# A helical minibinder against a DUF2187 domain

The starting design is an 80-residue helical minibinder that lays its fourth helix across the strands and loops of its target, a DUF2187 domain-containing protein from Bacillaceae. Every structure and every effect on binding described here is a computational prediction, not a measurement.

Target sequence: MNELGIAKFKANVQVGDIIRVGTTEIGYNDEKLSYHGEVIAIRDKDFILRESVVEFTISYKSVYWHCAE

Starting binder: MRRAIREGLERLRRRSPELVRALYRLIERFPPEEFVREANRVIAAMPLSARARRLAQLFLRPVAEGYFEEAKEALREVAQ

Computed backbone of the complex, before any changes:
Amino acid sequence: MNELGIAKFKANVQVGDIIRVGTTEIGYNDEKLSYHGEVIAIRDKDFILRESVVEFTISYKSVYWHCAE
Amino acid sequence: MRRAIREGLERLRRRSPELVRALYRLIERFPPEEFVREANRVIAAMPLSARARRLAQLFLRPVAEGYFEEAKEALREVAQ
Repeated sequence: MNELGIAKFKANVQVGDIIRVGTTEIGYNDEKLSYHGEVIAIRDKDFILRESVVEFTISYKSVYWHCAE
Repeated sequence: MRRAIREGLERLRRRSPELVRALYRLIERFPPEEFVREANRVIAAMPLSARARRLAQLFLRPVAEGYFEEAKEALREVAQ
């Protein structure tokens, strides 16, 4: 996301929200990573998403798509 | 599944052999839920590159999905 998208994310997404997130980050097999989980922290340059029991640190800049559940 | 887990751990080892050894010590000590909890803490605390941190977090997915014994076996092989 660009700076405007990041500001909108921080304004509209709260700790406790369940969201789906598509990122440009590459996994083991060159696949783009996506996530589905609970937002447990909103920080300046990243947020933490808990998917099951695993906690993922996600950079806002890597996010190209997100939606609420 | 064990082969895919091992390949991910080999990539992690190239970036942080210290973290691979730490995860090995944890997985030998703890049952699945406690292992992931301790692993989350270690991954958050260590000075890791963004890529190494992500590879470690991706290793935890199969553990959370019920592939603990396969993850443990793969980790034993890679940490040797």

On helix 4, binder Arg54 forms a salt bridge with target Glu25, and binder Arg61 forms another with target Glu51. The binder's Arg51, Gln57 and Arg61 hydrogen-bond to the target backbone at Ile26, Glu55 and Ser34, respectively. Binder leucines supply nonpolar contact: Leu55 with target Tyr28, Leu58 with target Tyr28 and Leu33, and Leu60 with target Val54. From the flanks, Arg11 of helix 1 reaches target Tyr28, while Val36 and Asn40 of helix 3 meet target Val53.

Each mutant is built on the best design so far, the incumbent, and compared with it. Mutations always name binder residues.

## Helix 4 and its surroundings

If Arg54His goes ahead, the incumbent is predicted to remain the better binder. Besides pairing with target Glu25, the arginine hydrogen-bonds to the target's Tyr35 and Thr57 backbone and lies against its Leu33 and Phe56. With histidine, the model cannot place the binder reliably. Histidine is shorter and mostly uncharged, so it probably cannot serve all these partners at once.

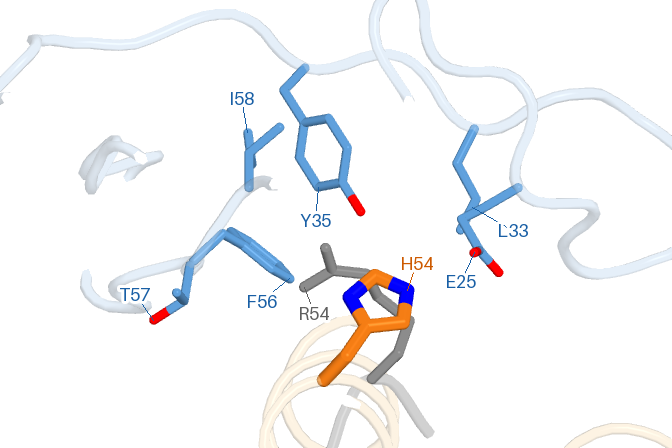
Arg54His, with the old side chain in gray, the new one in orange, and target residues including Glu25, Tyr35 and Phe56 in blue. Dashes in these pictures mark polar contacts in a single prediction; a bond that most other predictions lack is treated as absent in the text.

For Val36Leu with Arg54Glu, predicted binding to the target is lower. Val36 normally rests against target Val53, but this mutant yields no dependable complex in which to inspect either new side chain. An acid facing target Glu25 would be expected to repel it, although the larger leucine on helix 3 could also contribute. Neither mutation is kept.

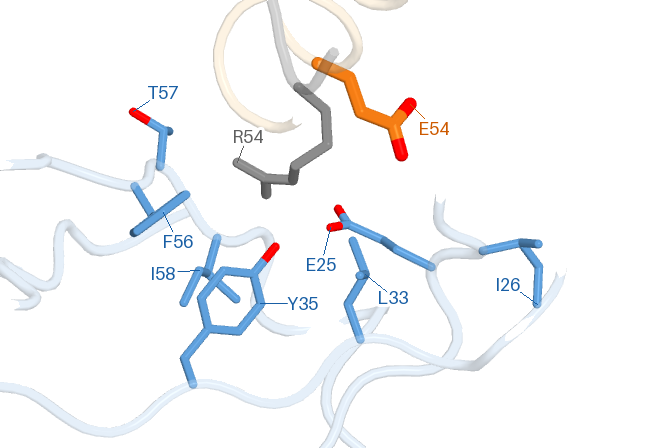
Arg54Glu among target residues including Glu25, Ile26, Tyr35 and Phe56.

Per the model, Glu65Gln probably boosts affinity for the target, and this mutant becomes the incumbent. Neither side chain at this helix 4 position makes a consistent target contact. Elsewhere, binder Gln57 gains packing against target Val54, while binder Arg61 loses its packing against target Phe56. Removing a negative charge may suit this acidic target, but no direct contact establishes that explanation.

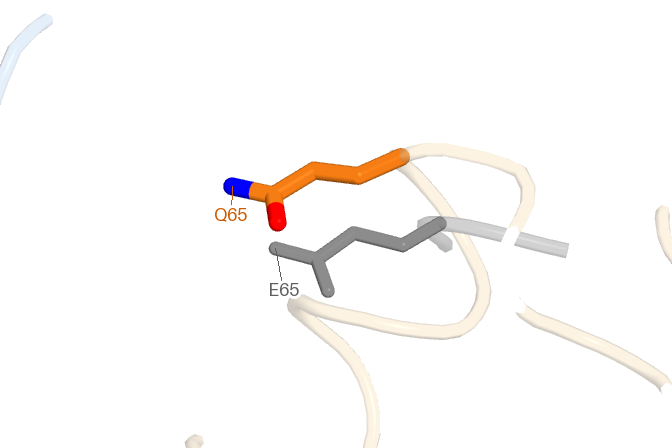
Glu65Gln, with no target residue near enough to be drawn.

The Arg54Asp mutant is assessed next, and its computed binding is far weaker than the incumbent's. Where arginine ties together the target's Glu25, Tyr35, Phe56 and Thr57, aspartate leaves the binder without a trustworthy placement. It is both short and negatively charged. Taken together, the replacements at position 54 suggest that this site needs arginine's combination of reach, positive charge and hydrogen-bond donors.

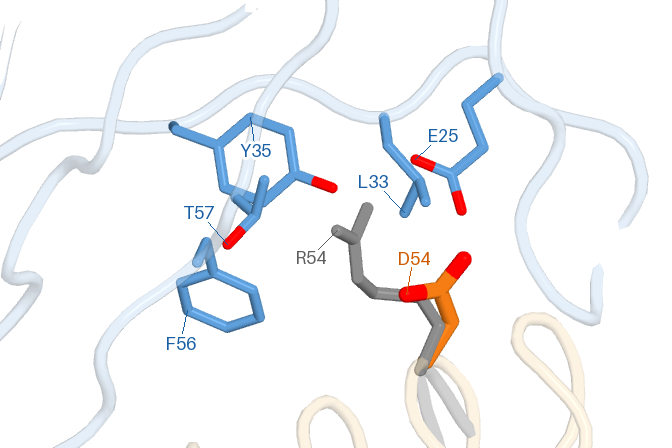
Arg54Asp laid onto the earlier design's pose, beside target Glu25, Leu33, Tyr35, Phe56 and Thr57.

In the presence of Met1Gln and Pro62Ala, predicted binding appears enhanced, and both are carried forward. Neither the N-terminal residue nor position 62 touches the target consistently, before or after. Binder Arg61, however, now packs against target Glu51 and Phe56, while binder Leu60 loosens from target Val54. Proline lacks the backbone NH used in helical hydrogen bonding, so alanine may make helix 4 more regular beside Arg61. Because the mutations arrive together, neither can claim the credit alone.

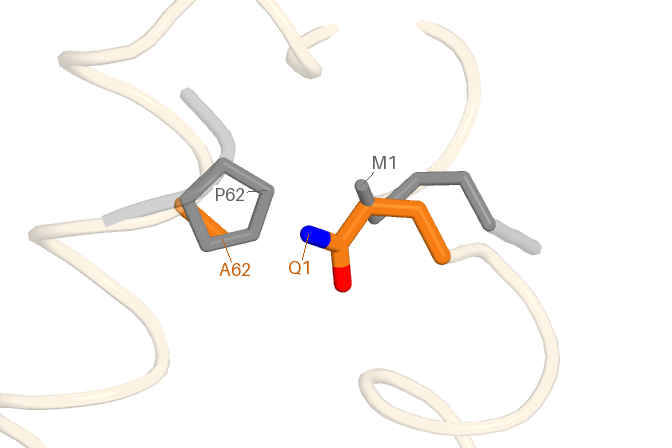
Met1Gln and Pro62Ala, with no target residue within drawing range.

Basically, Gln65Met moves predicted binding neither up nor down, so glutamine stays. The glutamine only grazes target Glu51, and methionine finds no lasting partner. That two different neutral side chains do equally well fits the idea that the earlier gain here comes from removing the acid.

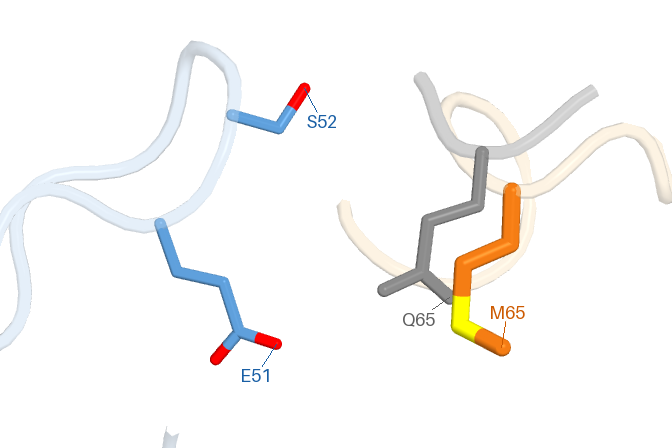
Gln65Met near target Glu51 and Ser52.

If Leu60His is made, the incumbent is expected to be the better binder by a wide margin. Leu60 only brushes target Val54 in the incumbent, yet histidine leaves the model unsure how the proteins fit together. So light a contact does not explain so large a loss. The leucine may support the binder's own packing, or a polar ring may fit poorly beside the target's valine.

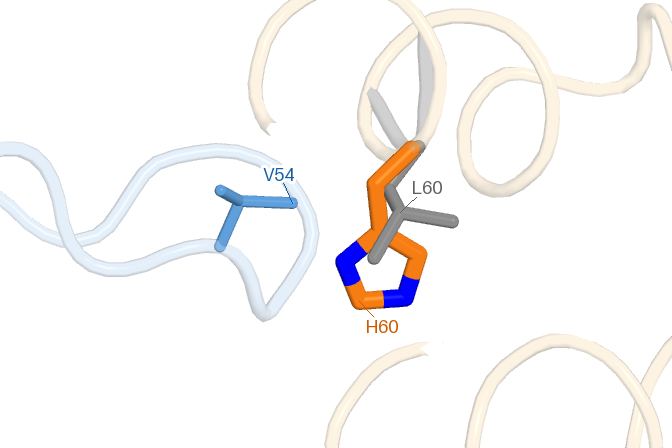
Leu60His beside target Val54.

## The target loop around Tyr28

For Arg51Met, modelled binding is lower. Arg51, on helix 4, hydrogen-bonds to the backbone of target Ile26 and Gly27. Methionine's side chain cannot donate such bonds and makes no stable target contact. Binder Arg11 also loses its hydrogen bond to the backbone of target Tyr28, which suggests that Arg51 helps align the binder with this whole loop.

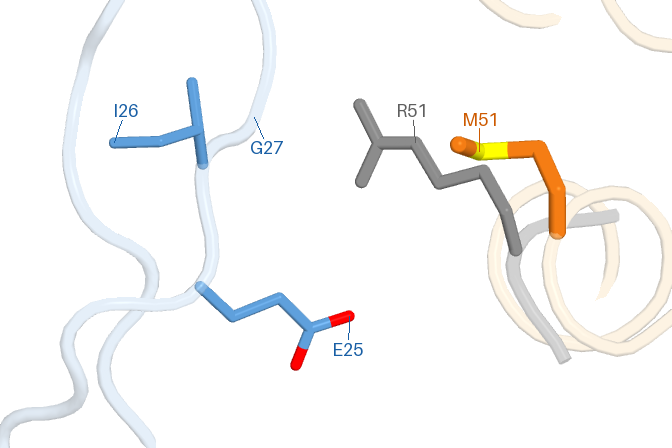
Arg51Met next to target Glu25, Ile26 and Gly27.

According to the model, Leu58Arg probably lowers affinity a great deal. Leu58 sits on helix 4 against target Tyr28 and Leu33, and the arginine mutant has no reliable docked arrangement. The likely problem is a long, charged side chain forced into a nonpolar patch, where it must shed water with little compensation. Even on an acidic target, a positive charge needs a suitable local partner.

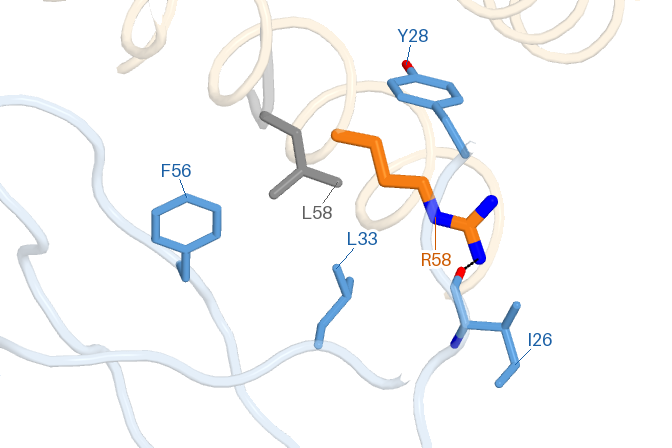
Leu58Arg with target Ile26, Tyr28, Leu33 and Phe56.

The mutant assessed here is Ile5Met, and its predicted binding is stronger than that of the incumbent, which it replaces. Ile5, on helix 1, has no regular target contact, whereas methionine just reaches target Tyr28. Binder Ala64 also gains packing against target Ser52. The flexible, unbranched methionine may let the helices settle differently on the target, since its own light touch seems too little to account for the gain.

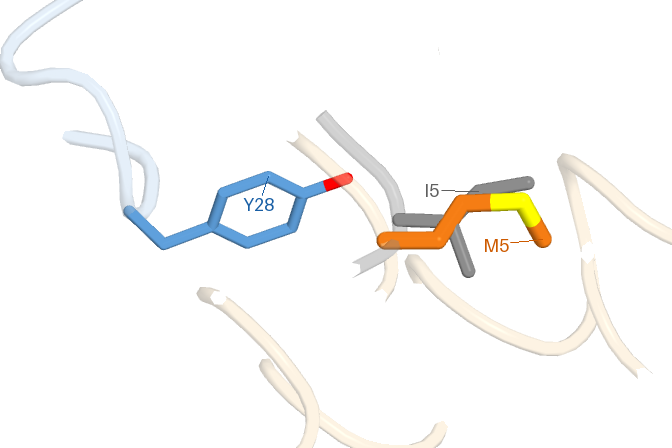
Ile5Met beside target Tyr28.

## Binder loops and helices around the contact face

With Ser16Asn present, computed binding appears unaffected, and serine is retained. This binder loop position engages the target with neither residue. Exchanging one small polar side chain for another away from the interface presumably changes little that the target can sense.

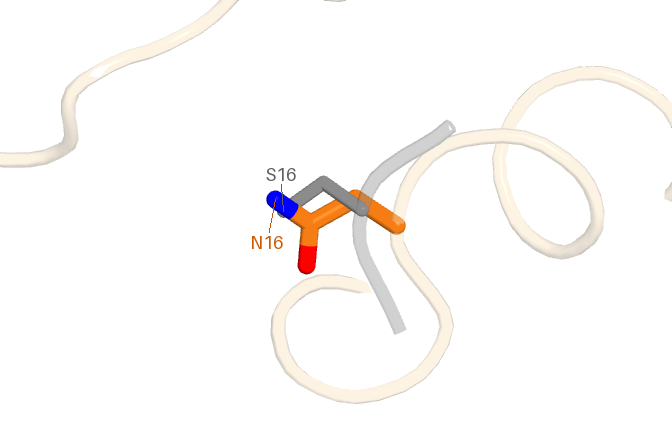
Ser16Asn, with no target residue close enough to show.

In essence, Ala45Glu leaves predicted binding where it is, and it is not adopted. Position 45, on helix 3, stays clear of the target either way. Binder Leu60 regains its packing against target Val54, without evident benefit. The added acid is tolerated, so any penalty for negative charge seems to depend on its location.

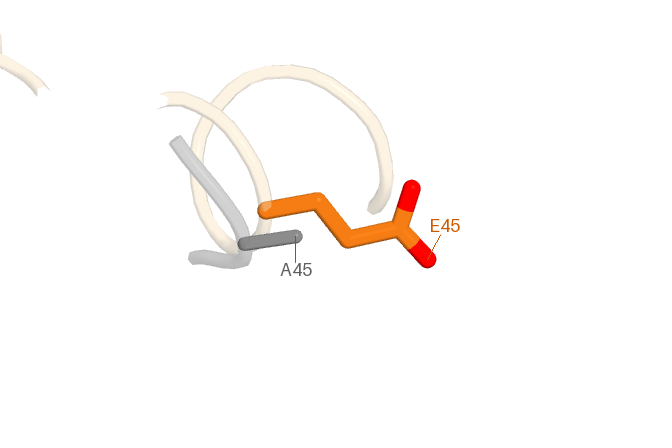
Ala45Glu, with no target residue near enough to appear.

If Tyr67His and Ala71Gly go ahead together, the incumbent is predicted to stay the better binder. Position 67 lies in a binder loop and position 71 in helix 5, and neither holds a target contact in either design. The backbone of binder Ala4 even gains a hydrogen bond to target Tyr28, so the contacts do not explain the decline. A smaller ring combined with a flexible glycine might loosen this part of the fold.

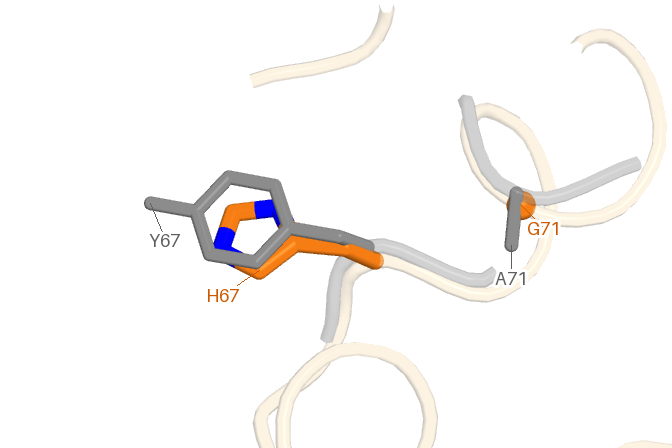
Tyr67His and Ala71Gly, with no target residue in drawing range.

For Ala45Glu with Tyr67His, predicted binding is steady, and the incumbent stands. Both positions remain out of regular contact with the target, and binder Leu60 again packs against target Val54, as it does with Ala45Glu alone. Histidine at position 67 is therefore tolerated, at least in this pairing.

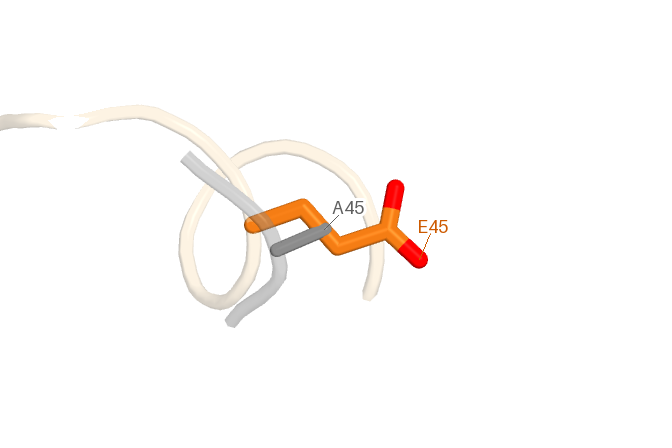
Ala45Glu in the double mutant, with no target residue close enough to be drawn.

Per the model, Ala71Gly alone probably does not alter affinity, so alanine stays. Neither residue engages the target, although binder Gln65 picks up a hydrogen bond to target Glu51. Since Tyr67His and Ala71Gly are each tolerated without the other, their joint loss may reflect small costs that matter only in combination.

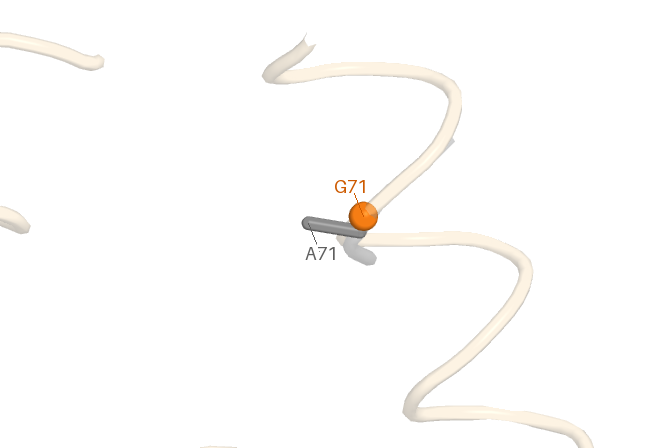
Ala71Gly, with no target residue near enough to show.

Next comes the Phe30Leu mutant, whose computed binding is on par with the incumbent's, and it is not kept. This binder loop position has no persistent target contact with either side chain. Binder Leu60 gains packing against target Val54 while binder Ala4 loses it against target Tyr28. These shifts may offset each other, and leucine preserves the position's nonpolar character.

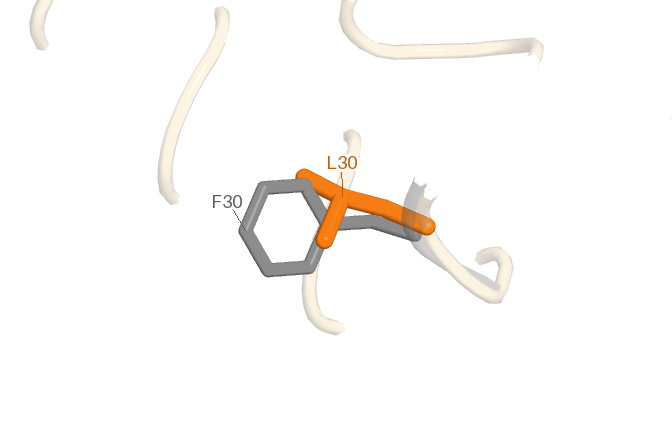
Phe30Leu, with no target residue close enough to appear.

## Where helix 4 meets target Tyr28

In the presence of Leu55Val, predicted binding appears diminished, and leucine stays. Valine still lies against target Tyr28, as leucine does, but binder Arg51 loses its hydrogen bonds to the backbone of target Ile26 and Gly27. Valine is shorter, branches close to the backbone and is less comfortable in a helix, so it may shift how the neighbouring turn meets the loop. A mutation can keep its own contact while disturbing another.

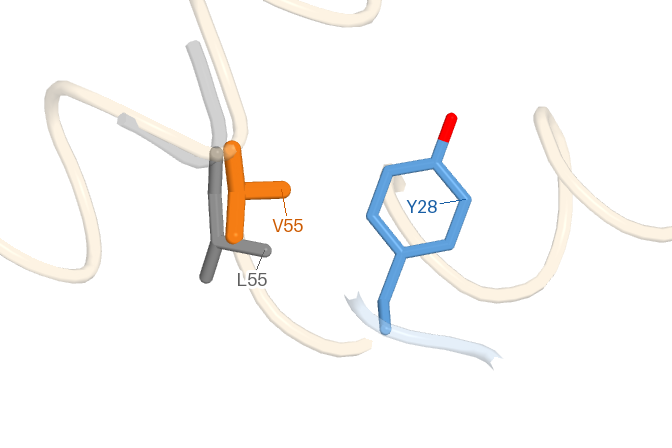
Leu55Val against target Tyr28.

## The interface as a whole

The best design overall carries Met1Gln, Ile5Met, Pro62Ala and Glu65Gln. It is predicted to bind far better than the starting design, and its interface is modelled with confidence.

Final binder: QRRAMREGLERLRRRSPELVRALYRLIERFPPEEFVREANRVIAAMPLSARARRLAQLFLRAVAQGYFEEAKEALREVAQ

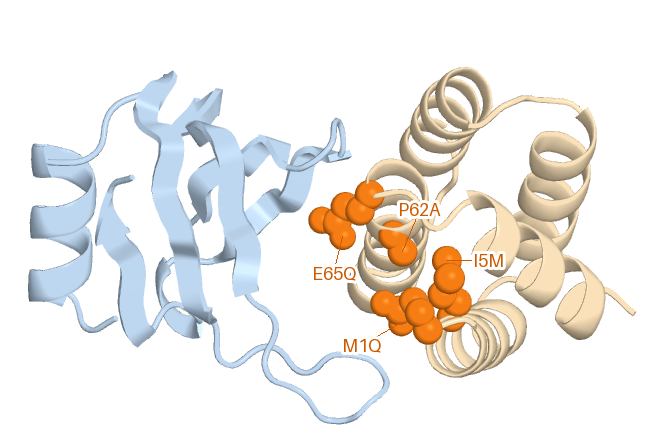
The whole final complex, with the target in pale blue, the binder in pale orange, and side chains that differ from the start as orange spheres.

The predictions favor keeping the contact face of helix 4 intact and refining its surroundings, since every retained mutation falls at a position with no consistent target contact at the start. They prefer a neutral residue at binder position 65, methionine at 5, and glutamine at 1 together with alanine in place of the helical proline at 62.

On the contact face, they favor arginine at binder position 54 to meet target Glu25, Tyr35 and Thr57, and arginine at 51 to hydrogen-bond to the target's loop backbone. Leucine is preferred at binder positions 55 and 58, against the target patch around Tyr28, and at 60, near target Val54. Binder Asn40, Gln57 and Arg61 add hydrogen bonds to the target backbone, with Arg61 also bridging to target Glu51, though no mutant tests them. The changes to avoid in the binder are a shorter or acidic residue at 54, loss of the hydrogen-bond donor at 51, a short branched residue at 55, charge at 58, a polar ring at 60, and Tyr67His combined with Ala71Gly.